Researcher: The target is an SCP-2 sterol transfer family protein from Actinocorallia, and the binder is a nanobody of 118 residues.

Target sequence: MAKHAFLSAAWLDAVDALRPEWPEPPAELAGLLINLIVKGGPDGDVQVHTNSGVVARGLDASATTTVTVPFEVAERLYVKNDPSLVMTAIMSGDLTIEGDSAQVMALIGVQGEPTAEQLAFQRKIQDLTA

Starting nanobody: EVKLVESGGGLVQPGGSLRLSCAASGFSSIIPLMGWYRQTPGKQRDLVADIFGNGITNYGDSVKGRFTISRDNTKNTVYLQMNSLKPEDTAVYYCAAIPEENPRKMYWGQGTQVTVSS

Co-folded model of the target and the binder:
Amino acid sequence: MAKHAFLSAAWLDAVDALRPEWPEPPAELAGLLINLIVKGGPDGDVQVHTNSGVVARGLDASATTTVTVPFEVAERLYVKNDPSLVMTAIMSGDLTIEGDSAQVMALIGVQGEPTAEQLAFQRKIQDLTA
Amino acid sequence: EVKLVESGGGLVQPGGSLRLSCAASGFSSIIPLMGWYRQTPGKQRDLVADIFGNGITNYGDSVKGRFTISRDNTKNTVYLQMNSLKPEDTAVYYCAAIPEENPRKMYWGQGTQVTVSS
């Protein structure tokens, strides 16, 4: 399986290619749209959104919440499944939120009880990421 | 036992001011996110303002420049100063808190009525 840098064009294409394998999301995330401006990555700033917890290219006009977030924090949350830096970044001001902060807290606060399908999908994301 | 108690609601004329308070008890540490939501009958609760423990704030578009949220971390109390009140601000105002331990669980107060009569 080819590996791609997190949030690179190739990485986003690889994640999108997994669309037939997307699991049912946690109920708390179903239909949740959050725009992300990811700052300071290896290829500069990247504009993406989450849809039900899965990252996709570009901003979504239907989303009412936009997060500006450092690359390292986004990678810890999404790839490493480790939200420990998110609250620190909020409190330092490195992560900023425009819109409803509760939507962001829902995204980072997913309980550690994923389904087998969600775990398998998380592993596929990790396996395709350099 | 986790508890949020609002106060400060009431009847006010358009252009007037009110200050809401919400005291939180039963939490073991500084609450990372506290805020105010409002609801009119038959509608969902809408964000009015929230504030993080470090003082970073966020406001709904309809209240920017008129409302100010603040907090006192020593009392786990959040305040909403509401100026230039309009009839459209009439609603039940609810205090909300999101604790560090379970960030998907919102705790709600009982609500306090704010009525702006023309």

How does this design sit on the target?

Modeller: Every structure and effect described here is computed by a predictive model, not measured. Numbering runs sequentially along each chain, with no antibody scheme.

In CDR2, F52 lies against the target's I90, I97 and S101. Around it, the nanobody's D50 hydrogen bonds to target S101, N54 to the backbone of target M91, and N58 to the backbone of target G99. In CDR1, P32 meets target M87 and L33 meets target S101, while framework Y37 hydrogen bonds to target D100. In CDR3, I98 covers target A102 and M105, M106 touches target A102, and R104 forms a salt bridge with target E28.

Researcher: In your view, is the G53I mutant, in CDR2, a gain or a loss for binding?

Modeller: A predicted gain. Glycine has no side chain and only grazes the target's helical M91, whereas isoleucine rests against it. Covering more of this nonpolar methionine is a plausible reason for the improvement. The nanobody's R104 also gains a hydrogen bond to the backbone of target A106, so the benefit may not be entirely local. The G53I mutant becomes the parent sequence.

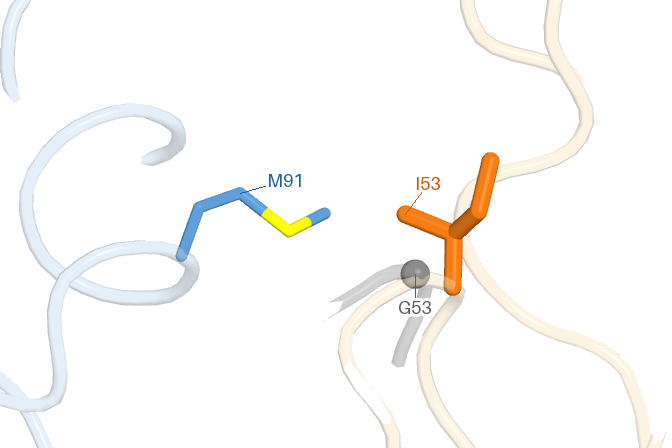
G53I beside target M91, with the old side chain in gray, the new one in orange and the target's residues in blue. The close-ups each come from a single predicted structure, whose polar contacts are dashed; some don't hold up in repeat predictions, and the text doesn't count them.

Researcher: Weaker or stronger: the binder with R104F, in CDR3?

Modeller: Weaker, by prediction. In the parent sequence, arginine lies along target E28, A106, G109 and Q111 and hydrogen bonds to the backbones of A106 and G109. Phenylalanine settles instead against target M105, I108 and G109, and the neighbouring nanobody residue P103 loses its contact with G109. The ring has no hydrogen bond donors, and its new packing apparently does not make up for that. R104 stays.

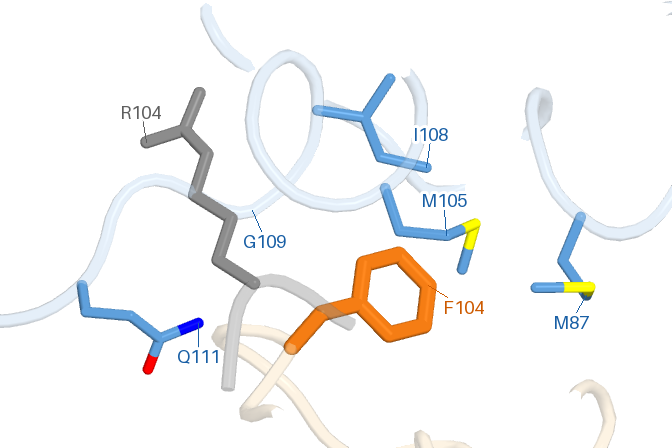
R104F with target M87, M105, I108, G109 and Q111, the old binder laid onto the new pose.

Researcher: Does F52Y, in CDR2, weaken binding or not?

Modeller: It does, and the predicted loss is large. F52 sits among the target's I90, M91, I97 and S101, a mostly hydrophobic patch. Tyrosine adds only a hydroxyl, yet the mutant has no reliable modelled placement on the target. The hydroxyl may lack room or a hydrogen bond partner there, though there are no trustworthy new contacts to confirm it.

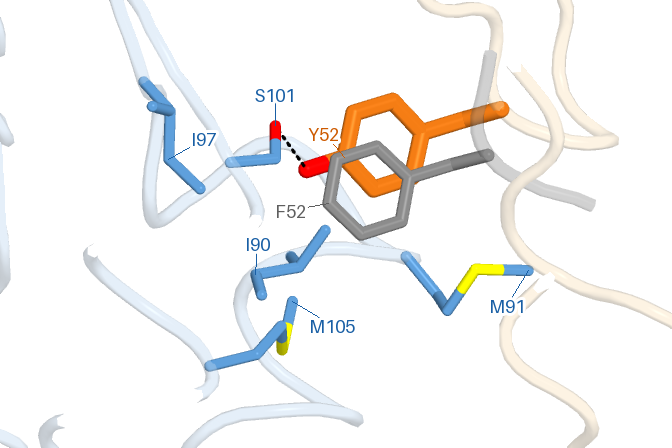
F52Y among target I90, M91, I97, S101 and M105.

Researcher: Gain, loss or no change from L33I, in CDR1?

Modeller: A large computed loss. Leucine rests on the target's helical S101, and with isoleucine the binding arrangement becomes uncertain. The two residues match in size and are similarly nonpolar, which points to shape. Isoleucine branches next to the backbone, so it may crowd its neighbours or fail to reach the same spot.

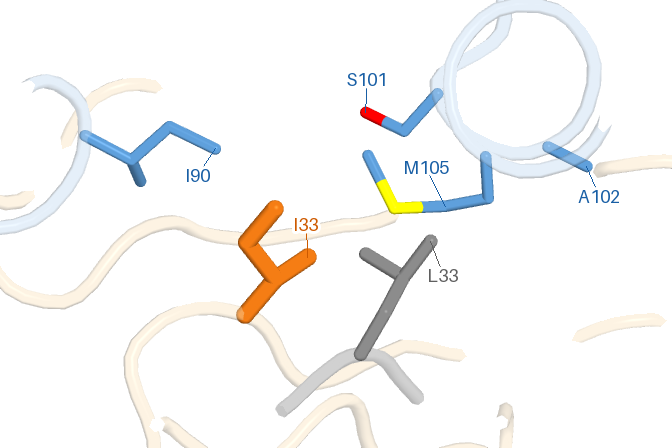
L33I with target I90, S101, A102 and M105.

Researcher: Would you call F52L a gain or a loss?

Modeller: Seemingly a loss, and a large one in the prediction. No dependable complex emerges for this mutant. Leucine is hydrophobic too, but it is smaller than phenylalanine and lacks its flat face. It probably cannot span target I90, M91, I97 and S101 as the ring does.

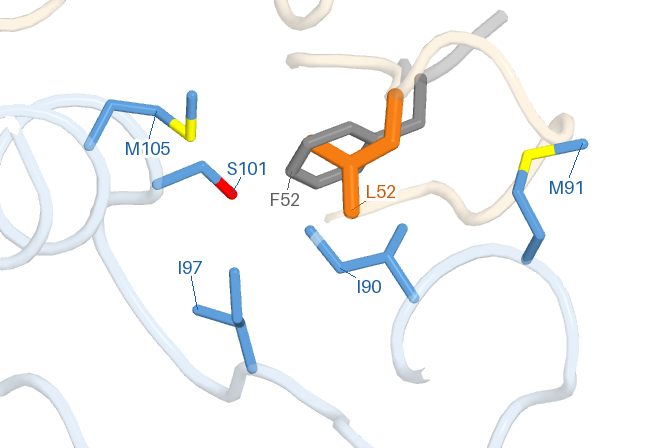
F52L shown against target I90, M91, I97, S101 and M105.

Researcher: Is the binder weaker or stronger with F52I?

Modeller: It is expected to be far weaker. A shorter, branched side chain replaces the ring that bridges the target's helical I90 and strand residue I97, and the nanobody cannot be placed with confidence. Taken with tyrosine and leucine, this suggests that the patch needs the particular fit of a plain phenyl ring. The parent sequence keeps F52.

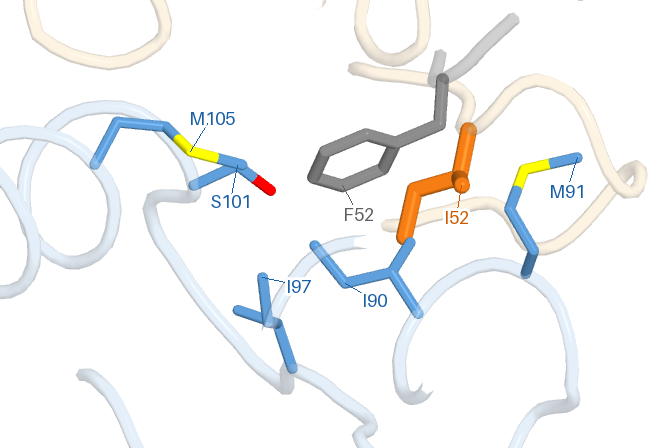
F52I and the target's I90, M91, I97, S101 and M105.

Researcher: Does N58Y, in CDR2, make this a weaker binder or not?

Modeller: Much weaker, as modelled. In the current parent sequence, N58 only brushes target I97, E98, G99 and S101, where a strand runs through a loop into a helix. With tyrosine, the docking is unreliable. Such light contacts do not explain so large a loss, although a bulky ring may simply not fit there.

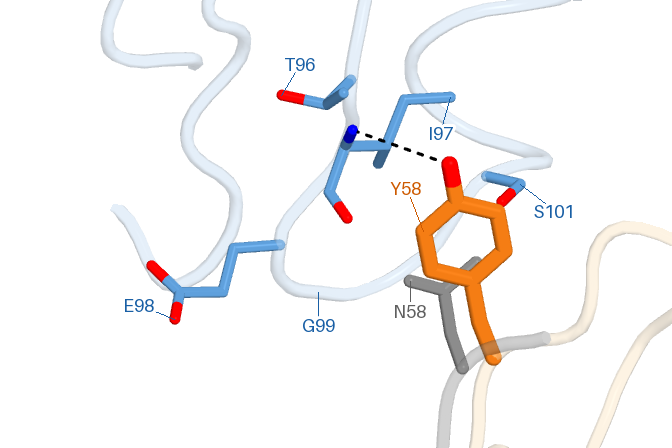
N58Y near target T96, I97, E98, G99 and S101.

Researcher: Gain, loss or no change from N58P?

Modeller: Loss, by a wide predicted margin. Asparagine's light touch on that same stretch of the target gives way to an uncertain complex. Proline removes both the side-chain amide and the backbone NH, and it restricts the backbone's shape. Either the missing polar group or a distortion at the end of CDR2 could be responsible.

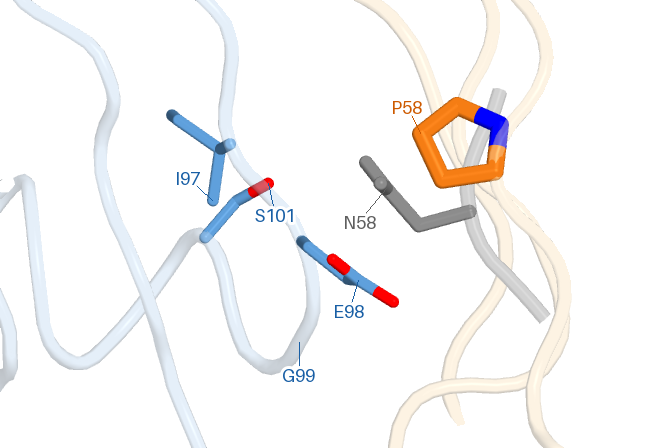
N58P beside target I97, E98, G99 and S101.

Researcher: Do you read the N58M mutant as a gain or a loss?

Modeller: As a large predicted loss, again without a trustworthy bound position. Methionine is flexible and should be easier to accommodate near target G99 and S101 than tyrosine or proline. Its failure suggests that the common problem is the removal of a short, polar amide. N58 is retained.

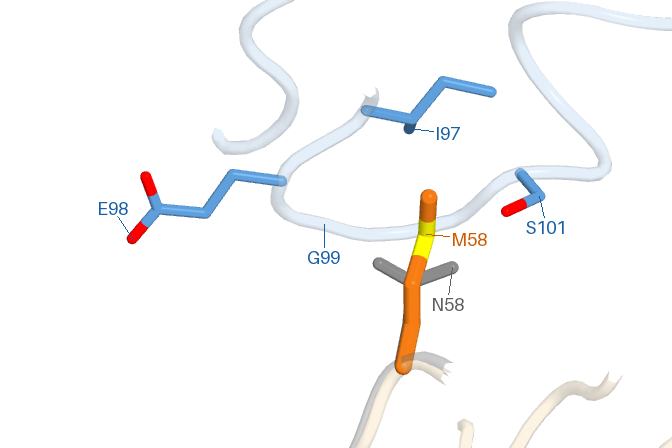
N58M with target I97, E98, G99 and S101, the mutant laid onto the earlier design's pose.

Researcher: Weaker or stronger: the binder with D50S, in CDR2?

Modeller: Far weaker in the prediction. The nanobody's D50 lies close to the target's D100, so removing its negative charge might look helpful. But D50 also hydrogen bonds to both the backbone and the side chain of target S101, and the serine mutant has no convincing placement. Serine is probably too short to keep those bonds, which appear to matter more than the repulsion.

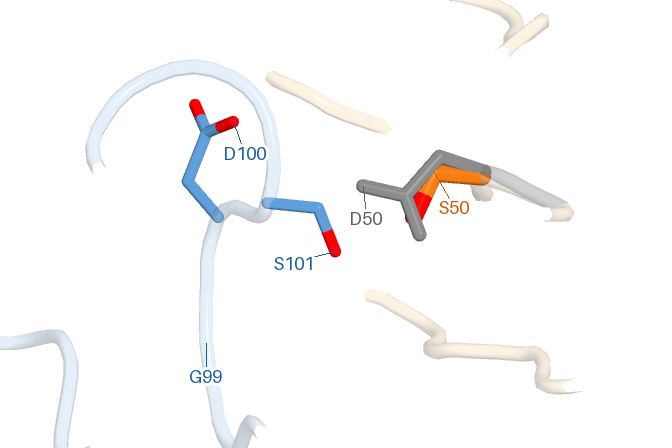
D50S with target G99, D100 and S101, the mutant superimposed on the earlier design's pose.

Researcher: Does L33R weaken the binder or not?

Modeller: Yes, the computed binding is much weaker. A long, charged side chain replaces the leucine against target S101, and the resulting complex is too uncertain to read. Target D100 is nearby, but any attraction to it may be outweighed by the cost of fitting and burying arginine. With both isoleucine and arginine faring badly, leucine's shape seems important here.

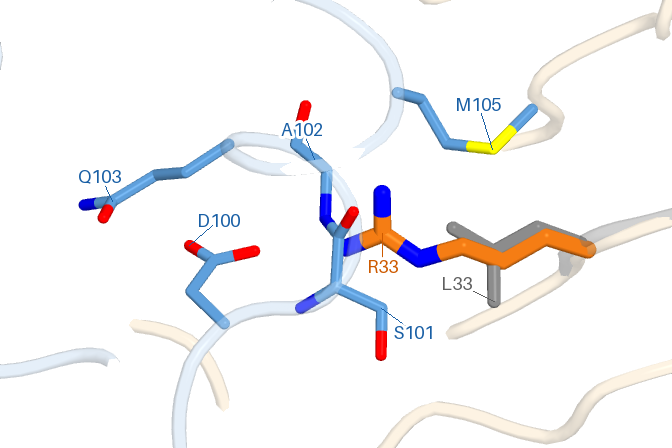
L33R with target D100, S101, A102, Q103 and M105, the mutant laid onto the earlier design's pose.

Researcher: Gain, loss or no change from N54I, in CDR2?

Modeller: A large loss is predicted. N54 both leans on target M91 and hydrogen bonds to its backbone. Isoleucine's side chain cannot make that bond, and the mutant finds no reliable binding position. Isoleucine helps one position earlier in the nanobody, beside the same methionine, but here it presumably removes a polar anchor.

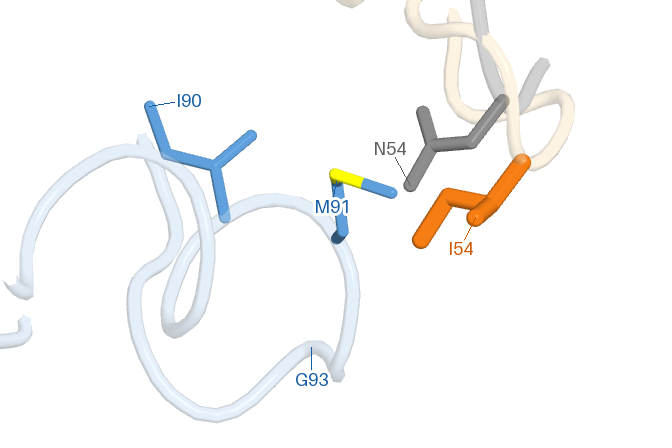
N54I near target I90, M91 and G93.

Researcher: In your view, is P103L, in CDR3, a gain or a loss?

Modeller: A large predicted gain. Proline contacts only target G109. Leucine keeps that contact and also reaches M105 and I108 on the target's helix, while the nanobody's F52 gains a contact with the same M105. The likely benefit is a more continuous hydrophobic interface, with CDR2 and CDR3 both closing on that methionine. The parent sequence now carries G53I and P103L.

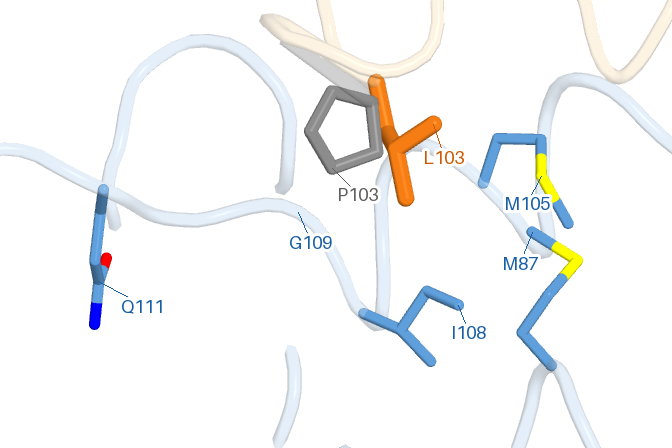
P103L with target M87, M105, I108, G109 and Q111.

Researcher: Weaker or stronger with M106L, in the nanobody's CDR3?

Modeller: Weaker, according to the prediction. In this parent sequence methionine only skims target A102, and leucine sits more firmly against it. Elsewhere, however, the salt bridge between framework K64 and target E98 disappears. That may outweigh the closer packing, though the contacts do not show how the two changes are linked. M106 stays.

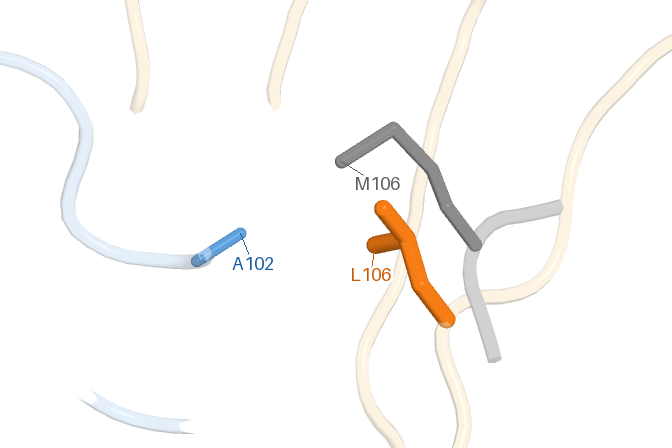
M106L beside target A102.

Researcher: Does R104Y make the nanobody a weaker binder or not?

Modeller: A far weaker one, as computed. Tyrosine still touches target E28, A106 and G109, and it exchanges Q111 for V110. What it lacks is arginine's hydrogen bonding to the backbones of A106 and G109. Covering much the same surface therefore seems insufficient without those bonds.

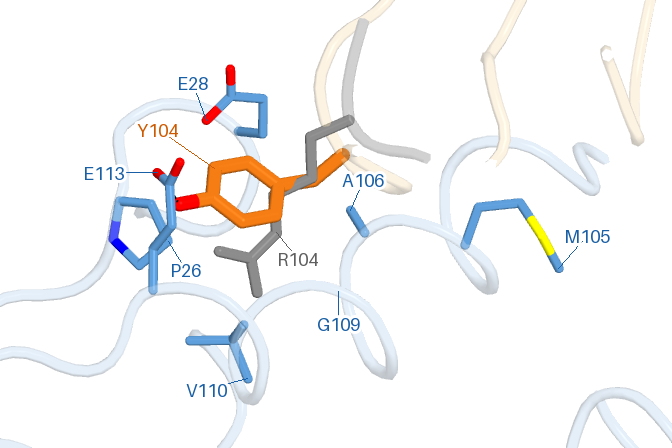
R104Y among target P26, E28, M105, A106, G109, V110 and E113.

Researcher: Gain, loss or no change from R104H?

Modeller: A modelled loss. Histidine keeps contact with target E28 and A106, but gives up G109, Q111 and the backbone hydrogen bonds. It is shorter than arginine and usually neutral, so it is also a poorer match for acidic E28. All three ring substitutions here lose the backbone bonds, a plausible shared cause, although that does not explain why tyrosine costs more than histidine.

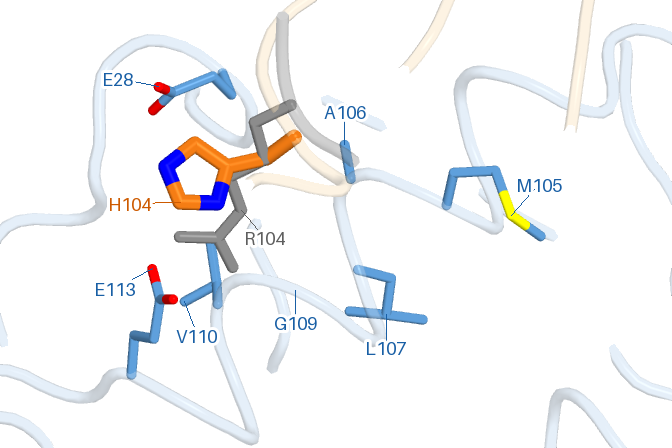
R104H with target E28, M105, A106, L107, G109, V110 and E113.

Researcher: Would you judge N58L a gain or a loss for binding?

Modeller: A large loss, by prediction. In the current parent sequence, N58 hydrogen bonds to target S101. Leucine replaces that bond with packing against target I97 and S101, and the nanobody shifts. Its F52 and I98 pick up target M87 and its L103 reaches target P83, but its L33 leaves target S101 and A102 and its Y37 no longer rests on target D100. The new nonpolar contacts apparently do not compensate, which again suggests that the small amide helps position the binder.

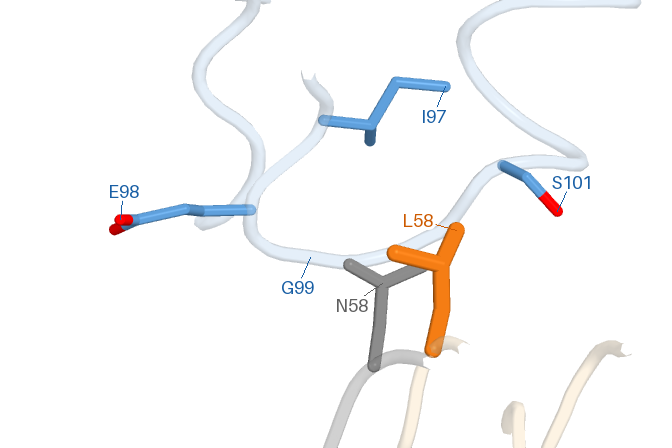
N58L alongside target I97, E98, G99 and S101.

Researcher: Which design ranks highest overall?

Modeller: The nanobody carrying G53I and P103L. Its predicted binding is far better than that of the starting design, and its interface is modelled with confidence.

Its sequence: EVKLVESGGGLVQPGGSLRLSCAASGFSSIIPLMGWYRQTPGKQRDLVADIFINGITNYGDSVKGRFTISRDNTKNTVYLQMNSLKPEDTAVYYCAAIPEENLRKMYWGQGTQVTVSS

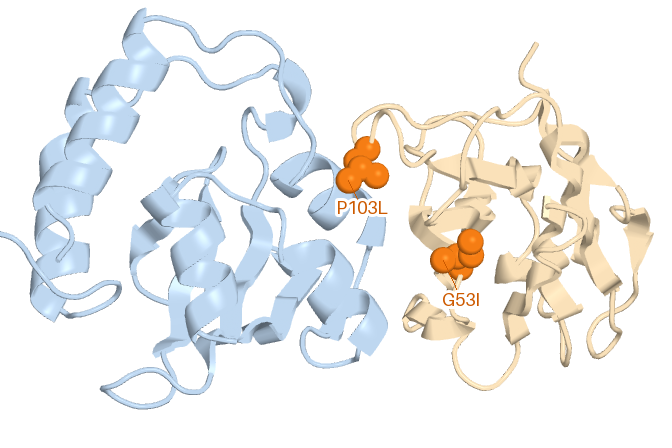
The whole final complex, with the target in pale blue, the binder in pale orange and the substituted side chains I53 and L103 as orange spheres.

Researcher: What does this target want from a binder?

Modeller: The predictions favor well-fitted nonpolar side chains over its hydrophobic surface. On the nanobody, that means phenylalanine at 52 against target I90, M91, I97 and M105, isoleucine at 53 on target M91, and leucine at 103 on target M105 and I108. Leucine at 33 covers target S101 and A102, with the nanobody's I98 also lying on A102 and M105.

They also favor keeping the polar contacts around that surface: the nanobody's D50 and N58 bonded to target S101, N54 to the backbone of target M91, and R104 to the backbones of target A106 and G109. The framework takes part too, with Y37 and L47 at target D100 and K64 at target E98, though no mutant tests those positions.

The predictions argue against trading the hydrogen-bonding side chains for nonpolar or aromatic ones, and against shortening D50 just because a like charge is near. Even conservative substitutions at the nanobody's L33, F52 and M106 lower the expected binding. Added hydrophobic bulk is favored where a small residue leaves nonpolar target surface within reach and no hydrogen bond has to be given up.